The target is a nuclear transport factor 2 family protein from the FCB group of bacteria, or possibly one domain of it. Its binding site combined loops with neighbouring helix and strand surfaces, and the starting design was a helical minibinder of 94 residues.

Target sequence: MKKHQVIREYYRCYKEADKETLRDILTTDFQHKSEFTIYSNRDEMIEEIWPHVGKSWAENLQIFGTHPEYMVRYKVVGGDRPPRNMAEYIRFEADKIAEIEVFVGRELE

Starting binder: MSEEAARILRELLRLLREYERNAERVVDDYDGFLREFRRRFRRLRRYIPVRFHGFFAFELAFFSAPRAEREEIVRAFLRRLRRQVLAAYRAARR

The site included a target loop running from Ser34 to Tyr39, helical residues Tyr14, Glu48 and Ile49, and a polar loop from Gly78 to Arg81. All structures and binding outcomes here were computed, not measured. Each candidate was built on and compared with the best design so far, called the reference.

## Candidate 1: F63Y

Carrying F63Y, the complex was predicted to be about as stable as the reference. In binder helix 4, Phe63 had packed on target Arg81 and made a backbone hydrogen bond with target Asp80. Tyrosine lost that bond but added packing and a hydrogen bond with target Arg84, apparently an even trade. It was not kept.

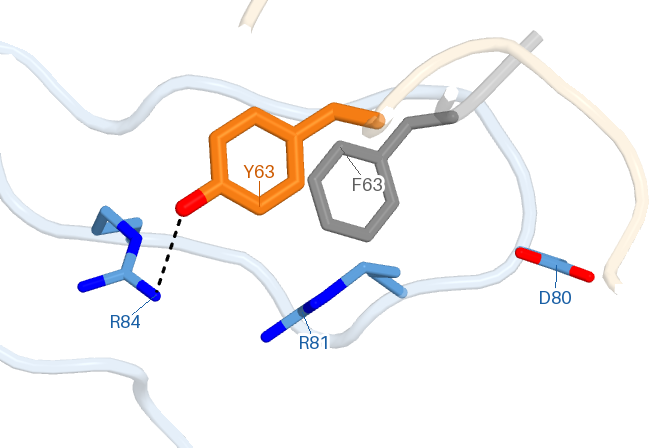
F63Y beside target Asp80, Arg81 and Arg84, with the old side chain gray, the new one orange and target residues blue. The close-ups each come from a single predicted structure, whose polar contacts are dashed; a bond that most other predictions lack is treated as absent in the text.

## Candidate 2: A61D + F63L

A61D + F63L left the binder's predicted potency about the same. In helix 4, Asp61 retained alanine's packing on target His52 and formed a salt bridge with target Lys55. Leu63 exchanged the contacts with target Asp80 and Arg81 for packing on target Arg84. Gains and losses may have cancelled, and neither edit was retained.

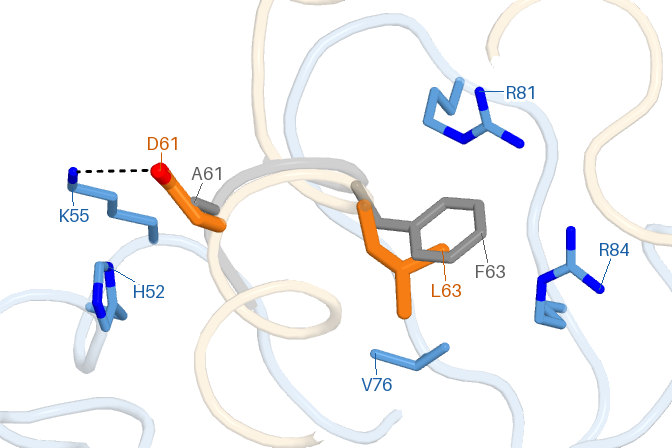
A61D + F63L with target His52, Lys55, Val76, Arg81 and Arg84, the old binder overlaid on the new pose.

## Candidate 3: F55M

Predicted affinity after F55M was essentially unchanged. Binder Phe55, in helix 4, had rested against target Phe36. Methionine reached both that ring and target Thr37, suggesting that a flexible hydrophobic chain could stand in for an aromatic one. The reference stayed.

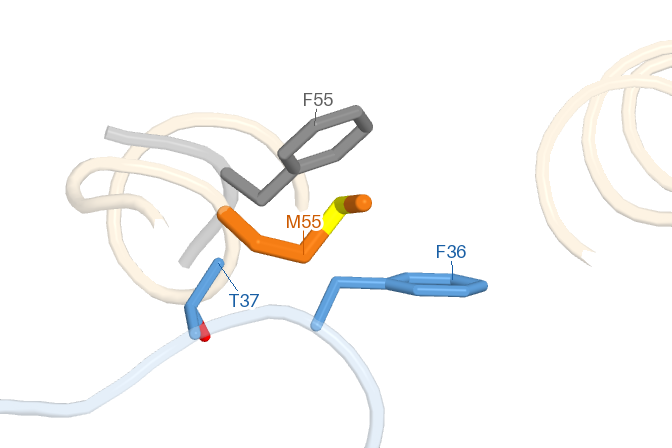
F55M with target Phe36 and Thr37.

## Candidate 4: G54N

With G54N, modelled affinity was maintained. Binder Gly54, in the loop before helix 4, had only grazed target Thr37, Tyr39 and Glu48, and asparagine found no lasting partner. Its neighbours gained backbone hydrogen bonds, while binder Arg42 lost its salt bridge to target Glu35. The edit was set aside.

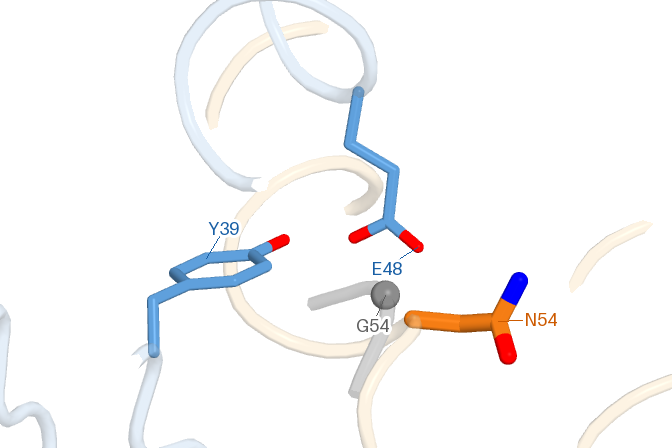
G54N near target Tyr39 and Glu48.

## Candidate 5: F56T

The modelled complex carrying F56T appeared less stable than the reference. Binder Phe56, in helix 4, had nestled among target Tyr14, His32, Tyr39, Met45 and Ile49. Threonine is probably too small and polar to fill that largely hydrophobic pocket, although the candidate could not be placed reliably enough to check. Phenylalanine stayed.

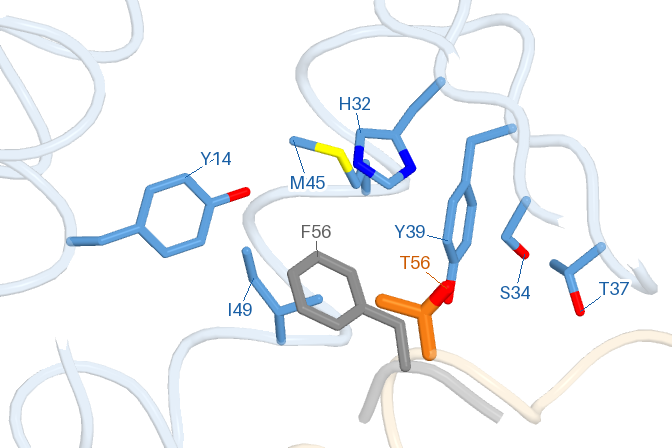
F56T amid target Tyr14, His32, Ser34, Thr37, Tyr39, Met45 and Ile49.

## Candidate 6: S64G

S64G rendered the binder far more potent in the prediction. Ser64, at the end of helix 4, had packed on target Lys55, whereas glycine only brushed target Lys55, Ser56, Gly78 and Gly79. Elsewhere, binder Asp31 replaced an unfavourable approach to the like-charged target Glu107 with a hydrogen bond to its backbone. Removing the side chain may have let the binder settle more comfortably. This became the reference.

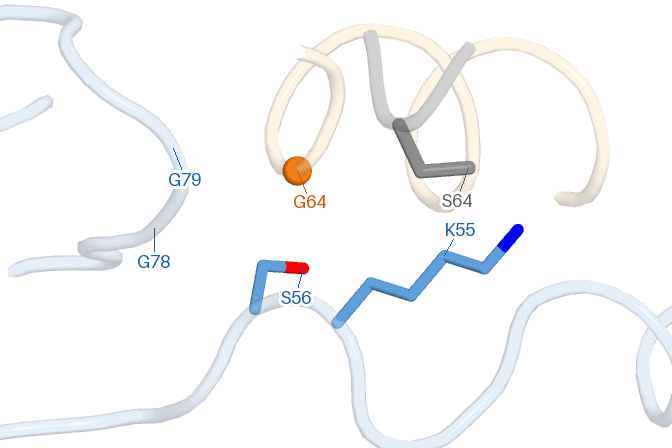
S64G beside target Lys55, Ser56, Gly78 and Gly79.

## Candidate 7: R51Q

Computed affinity after R51Q stayed level. Arg51, in the binder loop before helix 4, had packed on target Ile38. Glutamine did likewise and hydrogen-bonded to that residue's backbone, so the positive charge seemed dispensable. The edit was not adopted.

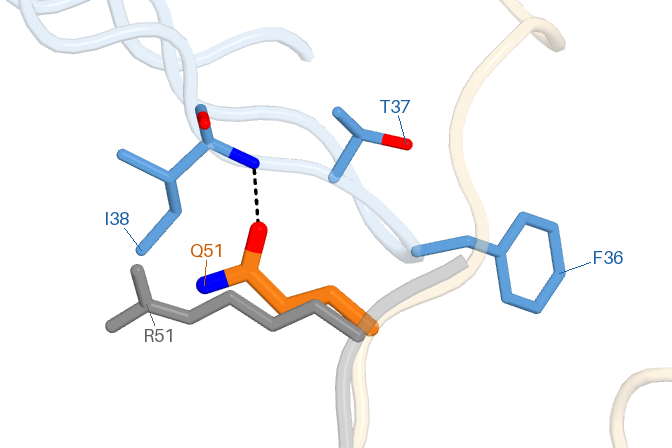
R51Q with target Phe36, Thr37 and Ile38.

## Candidate 8: F52I

F52I was logged with predicted affinity maintained. Binder loop residue Phe52 had paired with target Phe36 through a backbone hydrogen bond. Isoleucine instead packed on that residue and bonded through its backbone to target Thr37. The ring appeared unnecessary, but the reference stood.

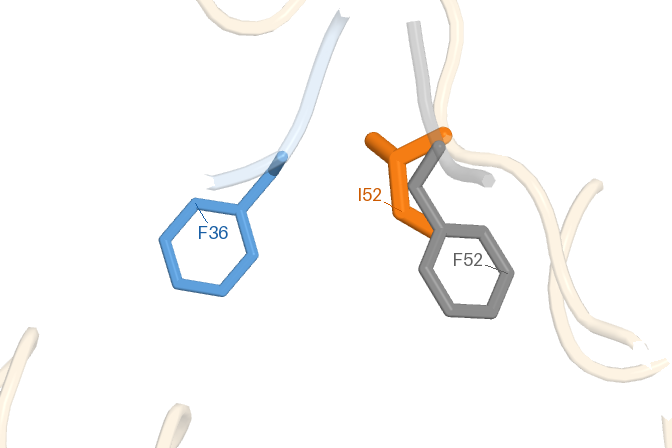
F52I next to target Phe36.

## Candidate 9: R51Y + A88L

Carrying R51Y + A88L, the complex was predicted to be more stable than the reference. Where binder Arg51 had packed only on target Ile38, tyrosine lay across target Phe36, Thr37 and Ile38, and binder Phe52 and Phe55 gained backbone hydrogen bonds to target Thr37. Position 88, in helix 5, had no persistent target contact before or after. Broader coverage of the target loop is a plausible explanation, but leucine could have helped the binder's own fold. Both edits were carried forward.

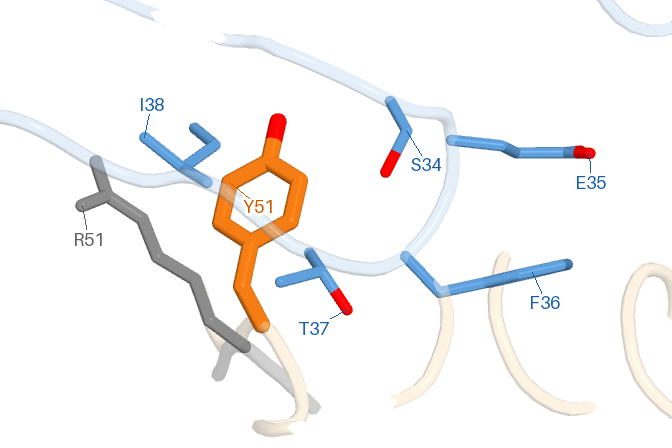
R51Y along target Ser34, Glu35, Phe36, Thr37 and Ile38.

## Candidate 10: A61Q

A61Q made the binder neither more nor less potent in the model. Glutamine packed on target His52 just as alanine had, and its amide added no bond. This helix 4 position seemed tolerant of larger polar residues. Alanine remained.

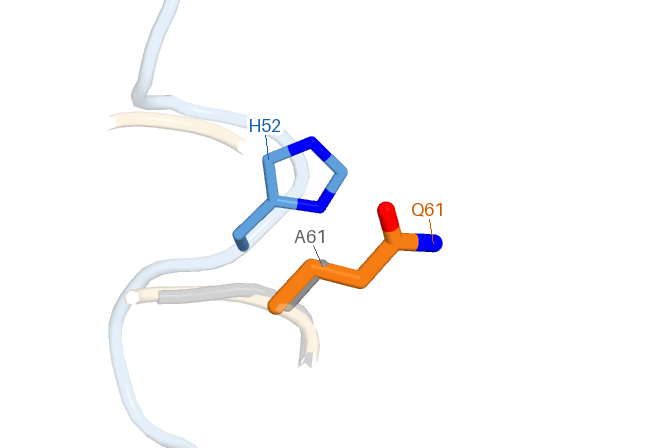
A61Q against target His52.

## Candidate 11: Y51F + A65S

Predicted affinity after Y51F + A65S was sharply reduced. Binder Phe51 covered the same target residues as tyrosine, while loop position 65 shifted from skimming target Gly79 and Asp80 to skimming target Lys55. Binder Asp31 lost its hydrogen bond to target Glu107 and again approached its negative charge. The contacts did not reveal which edit was responsible, and both were dropped.

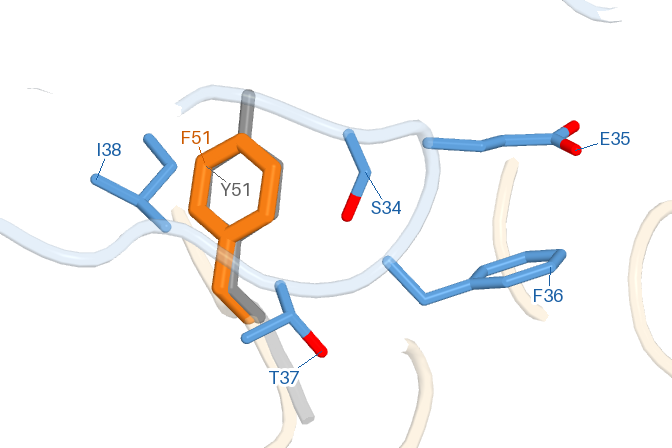
Y51F along target Ser34, Glu35, Phe36, Thr37 and Ile38.

## Candidate 12: L60Y

With L60Y, computed affinity worsened greatly. Binder Leu60, in helix 4, had packed on target Ile49. Tyrosine left that partner for target Tyr14, His52 and Val53, and binder Asp31 lost its bond to target Glu107. Despite reaching more residues, the bulkier, hydroxyl-bearing ring probably fitted less well. Leucine was retained.

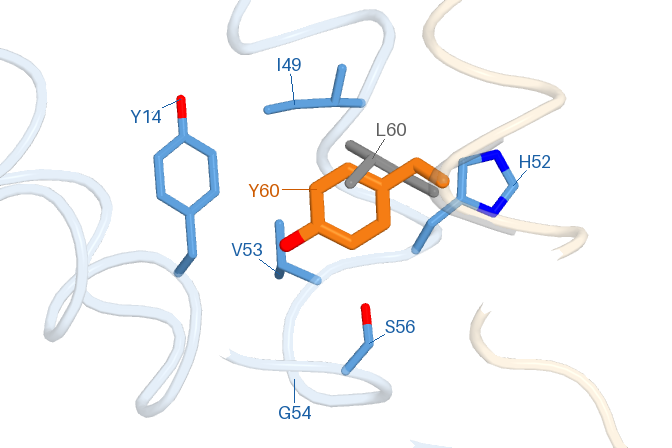
L60Y among target Tyr14, Ile49, His52, Val53, Gly54 and Ser56.

## Candidate 13: R38Y

The predicted complex carrying R38Y appeared much less stable than the reference. From binder helix 3, Arg38 had packed on target Glu35 and Phe36 and formed a salt bridge with the glutamate. Tyrosine kept only the Phe36 contact. Losing the charge pair likely mattered, and new salt bridges elsewhere did not compensate. The edit was discarded.

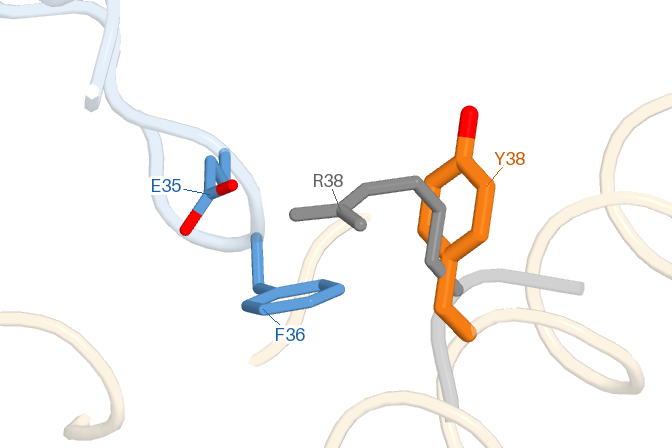
R38Y with target Glu35 and Phe36.

## Candidate 14: R70A

R70A rendered the binder more potent in the prediction. Arg70, in helix 5, had formed a salt bridge with target Asp80 but sat close to the positive target Arg81. Alanine removed both interactions, and the backbones of binder Phe62 and Ala65 gained hydrogen bonds to target Arg81. Relieving the repulsion and freeing that arginine apparently outweighed the lost bridge. This became the reference.

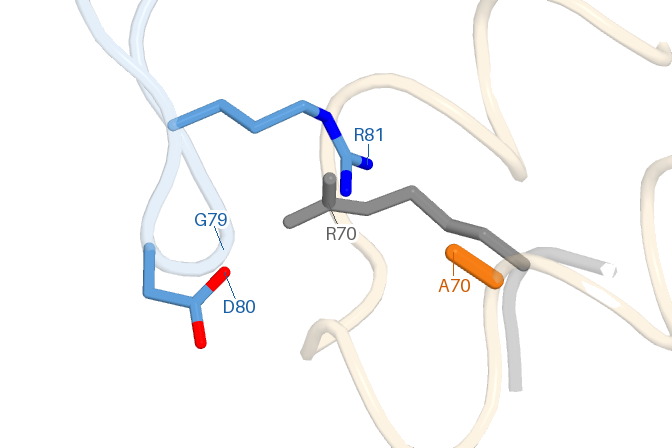
R70A near target Gly79, Asp80 and Arg81.

## Candidate 15: P66I + A70P

Modelled affinity after P66I + A70P fell steeply. Binder loop residue Pro66 had lightly touched target Gly79 and Asp80, as Ala70 had target Arg81. No dependable binding arrangement emerged. Removing a proline could have loosened the loop, and adding one could have distorted helix 5, but these effects were not separated. Neither edit was kept.

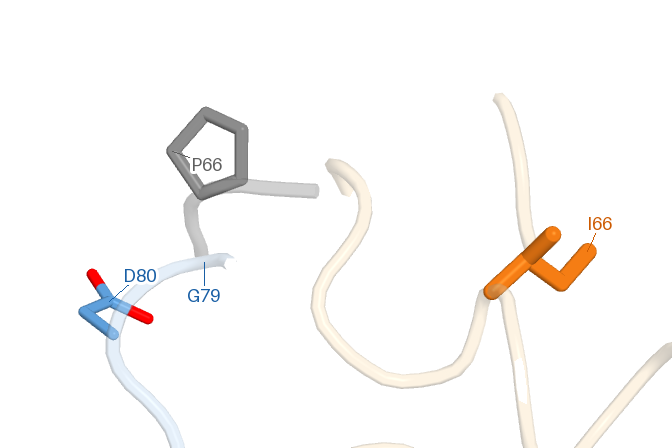
P66I near target Gly79 and Asp80, the candidate overlaid on the earlier design's pose.

## Candidate 16: E59F

E59F was logged with predicted affinity much worsened. Binder Glu59, in helix 4, had made only glancing contact with target Val104, which did little to explain the drop. A bulky ring may have crowded the interface, but the candidate's placement was too uncertain to tell. Glutamate stayed.

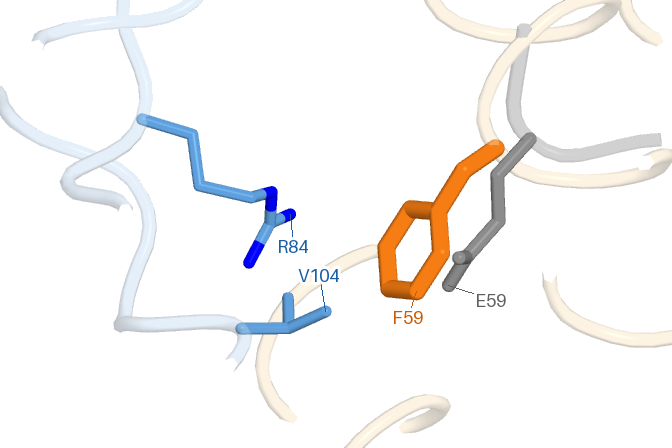
E59F near target Arg84 and Val104, the candidate overlaid on the earlier design's pose.

## Candidate 17: F52L + R67N

Carrying F52L + R67N, the modelled complex appeared as stable as the reference. Binder Leu52 preserved the backbone hydrogen bonds to target Phe36 and Thr37. In helix 5, Asn67 kept arginine's backbone bond to target Asp80, adding packing there and a hydrogen bond to target Arg81. The additions brought no evident gain, and the reference stood.

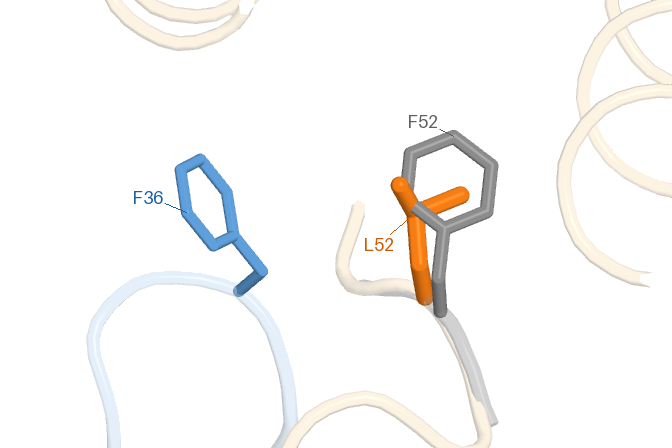
F52L next to target Phe36.

## What the predictions favored

The best design was candidate 14, carrying R51Y + S64G + R70A + A88L. Its interface was confidently modelled, and its predicted binding was far better than that of the starting design.

Final binder: MSEEAARILRELLRLLREYERNAERVVDDYDGFLREFRRRFRRLRRYIPVYFHGFFAFELAFFGAPRAEAEEIVRAFLRRLRRQVLALYRAARR

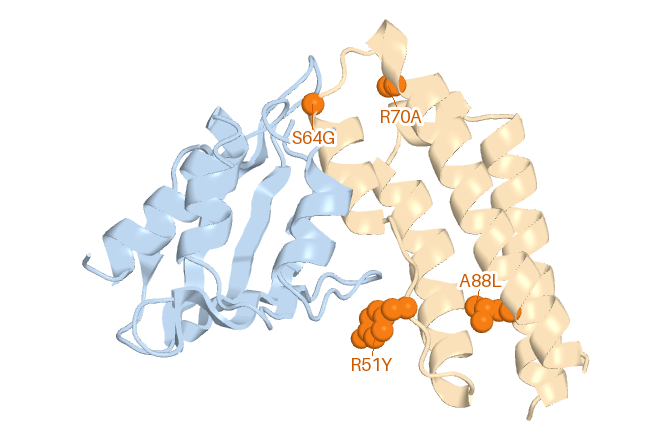
The final complex, with the target pale blue, the binder pale orange and side chains that differ from the start as orange spheres.

The predictions favored a hydrophobic centre, with binder Phe56 against target His32, Tyr39 and Ile49, and Leu60 against target Tyr14 and Ile49. Binder Leu34, Phe37, Phe41 and Phe55 gathered around target Phe36, with Arg38 supplying a positive partner for target Glu35. Tyr51 covered the same target loop, though its benefit was seen only together with Leu88.

Near target Gly78 to Arg81, the models preferred little or no side chain, with glycine at binder position 64 and alanine at 70. Binder positions 52, 55 and 63 accepted other hydrophobic or aromatic residues, and 61 accepted polar ones.

The predictions argued against a small polar residue at binder position 56, aromatic replacements at 38, 59 or 60, and a positive charge at 70 beside target Arg81. They also disfavored Y51F + A65S and P66I + A70P, each tested only as a pair.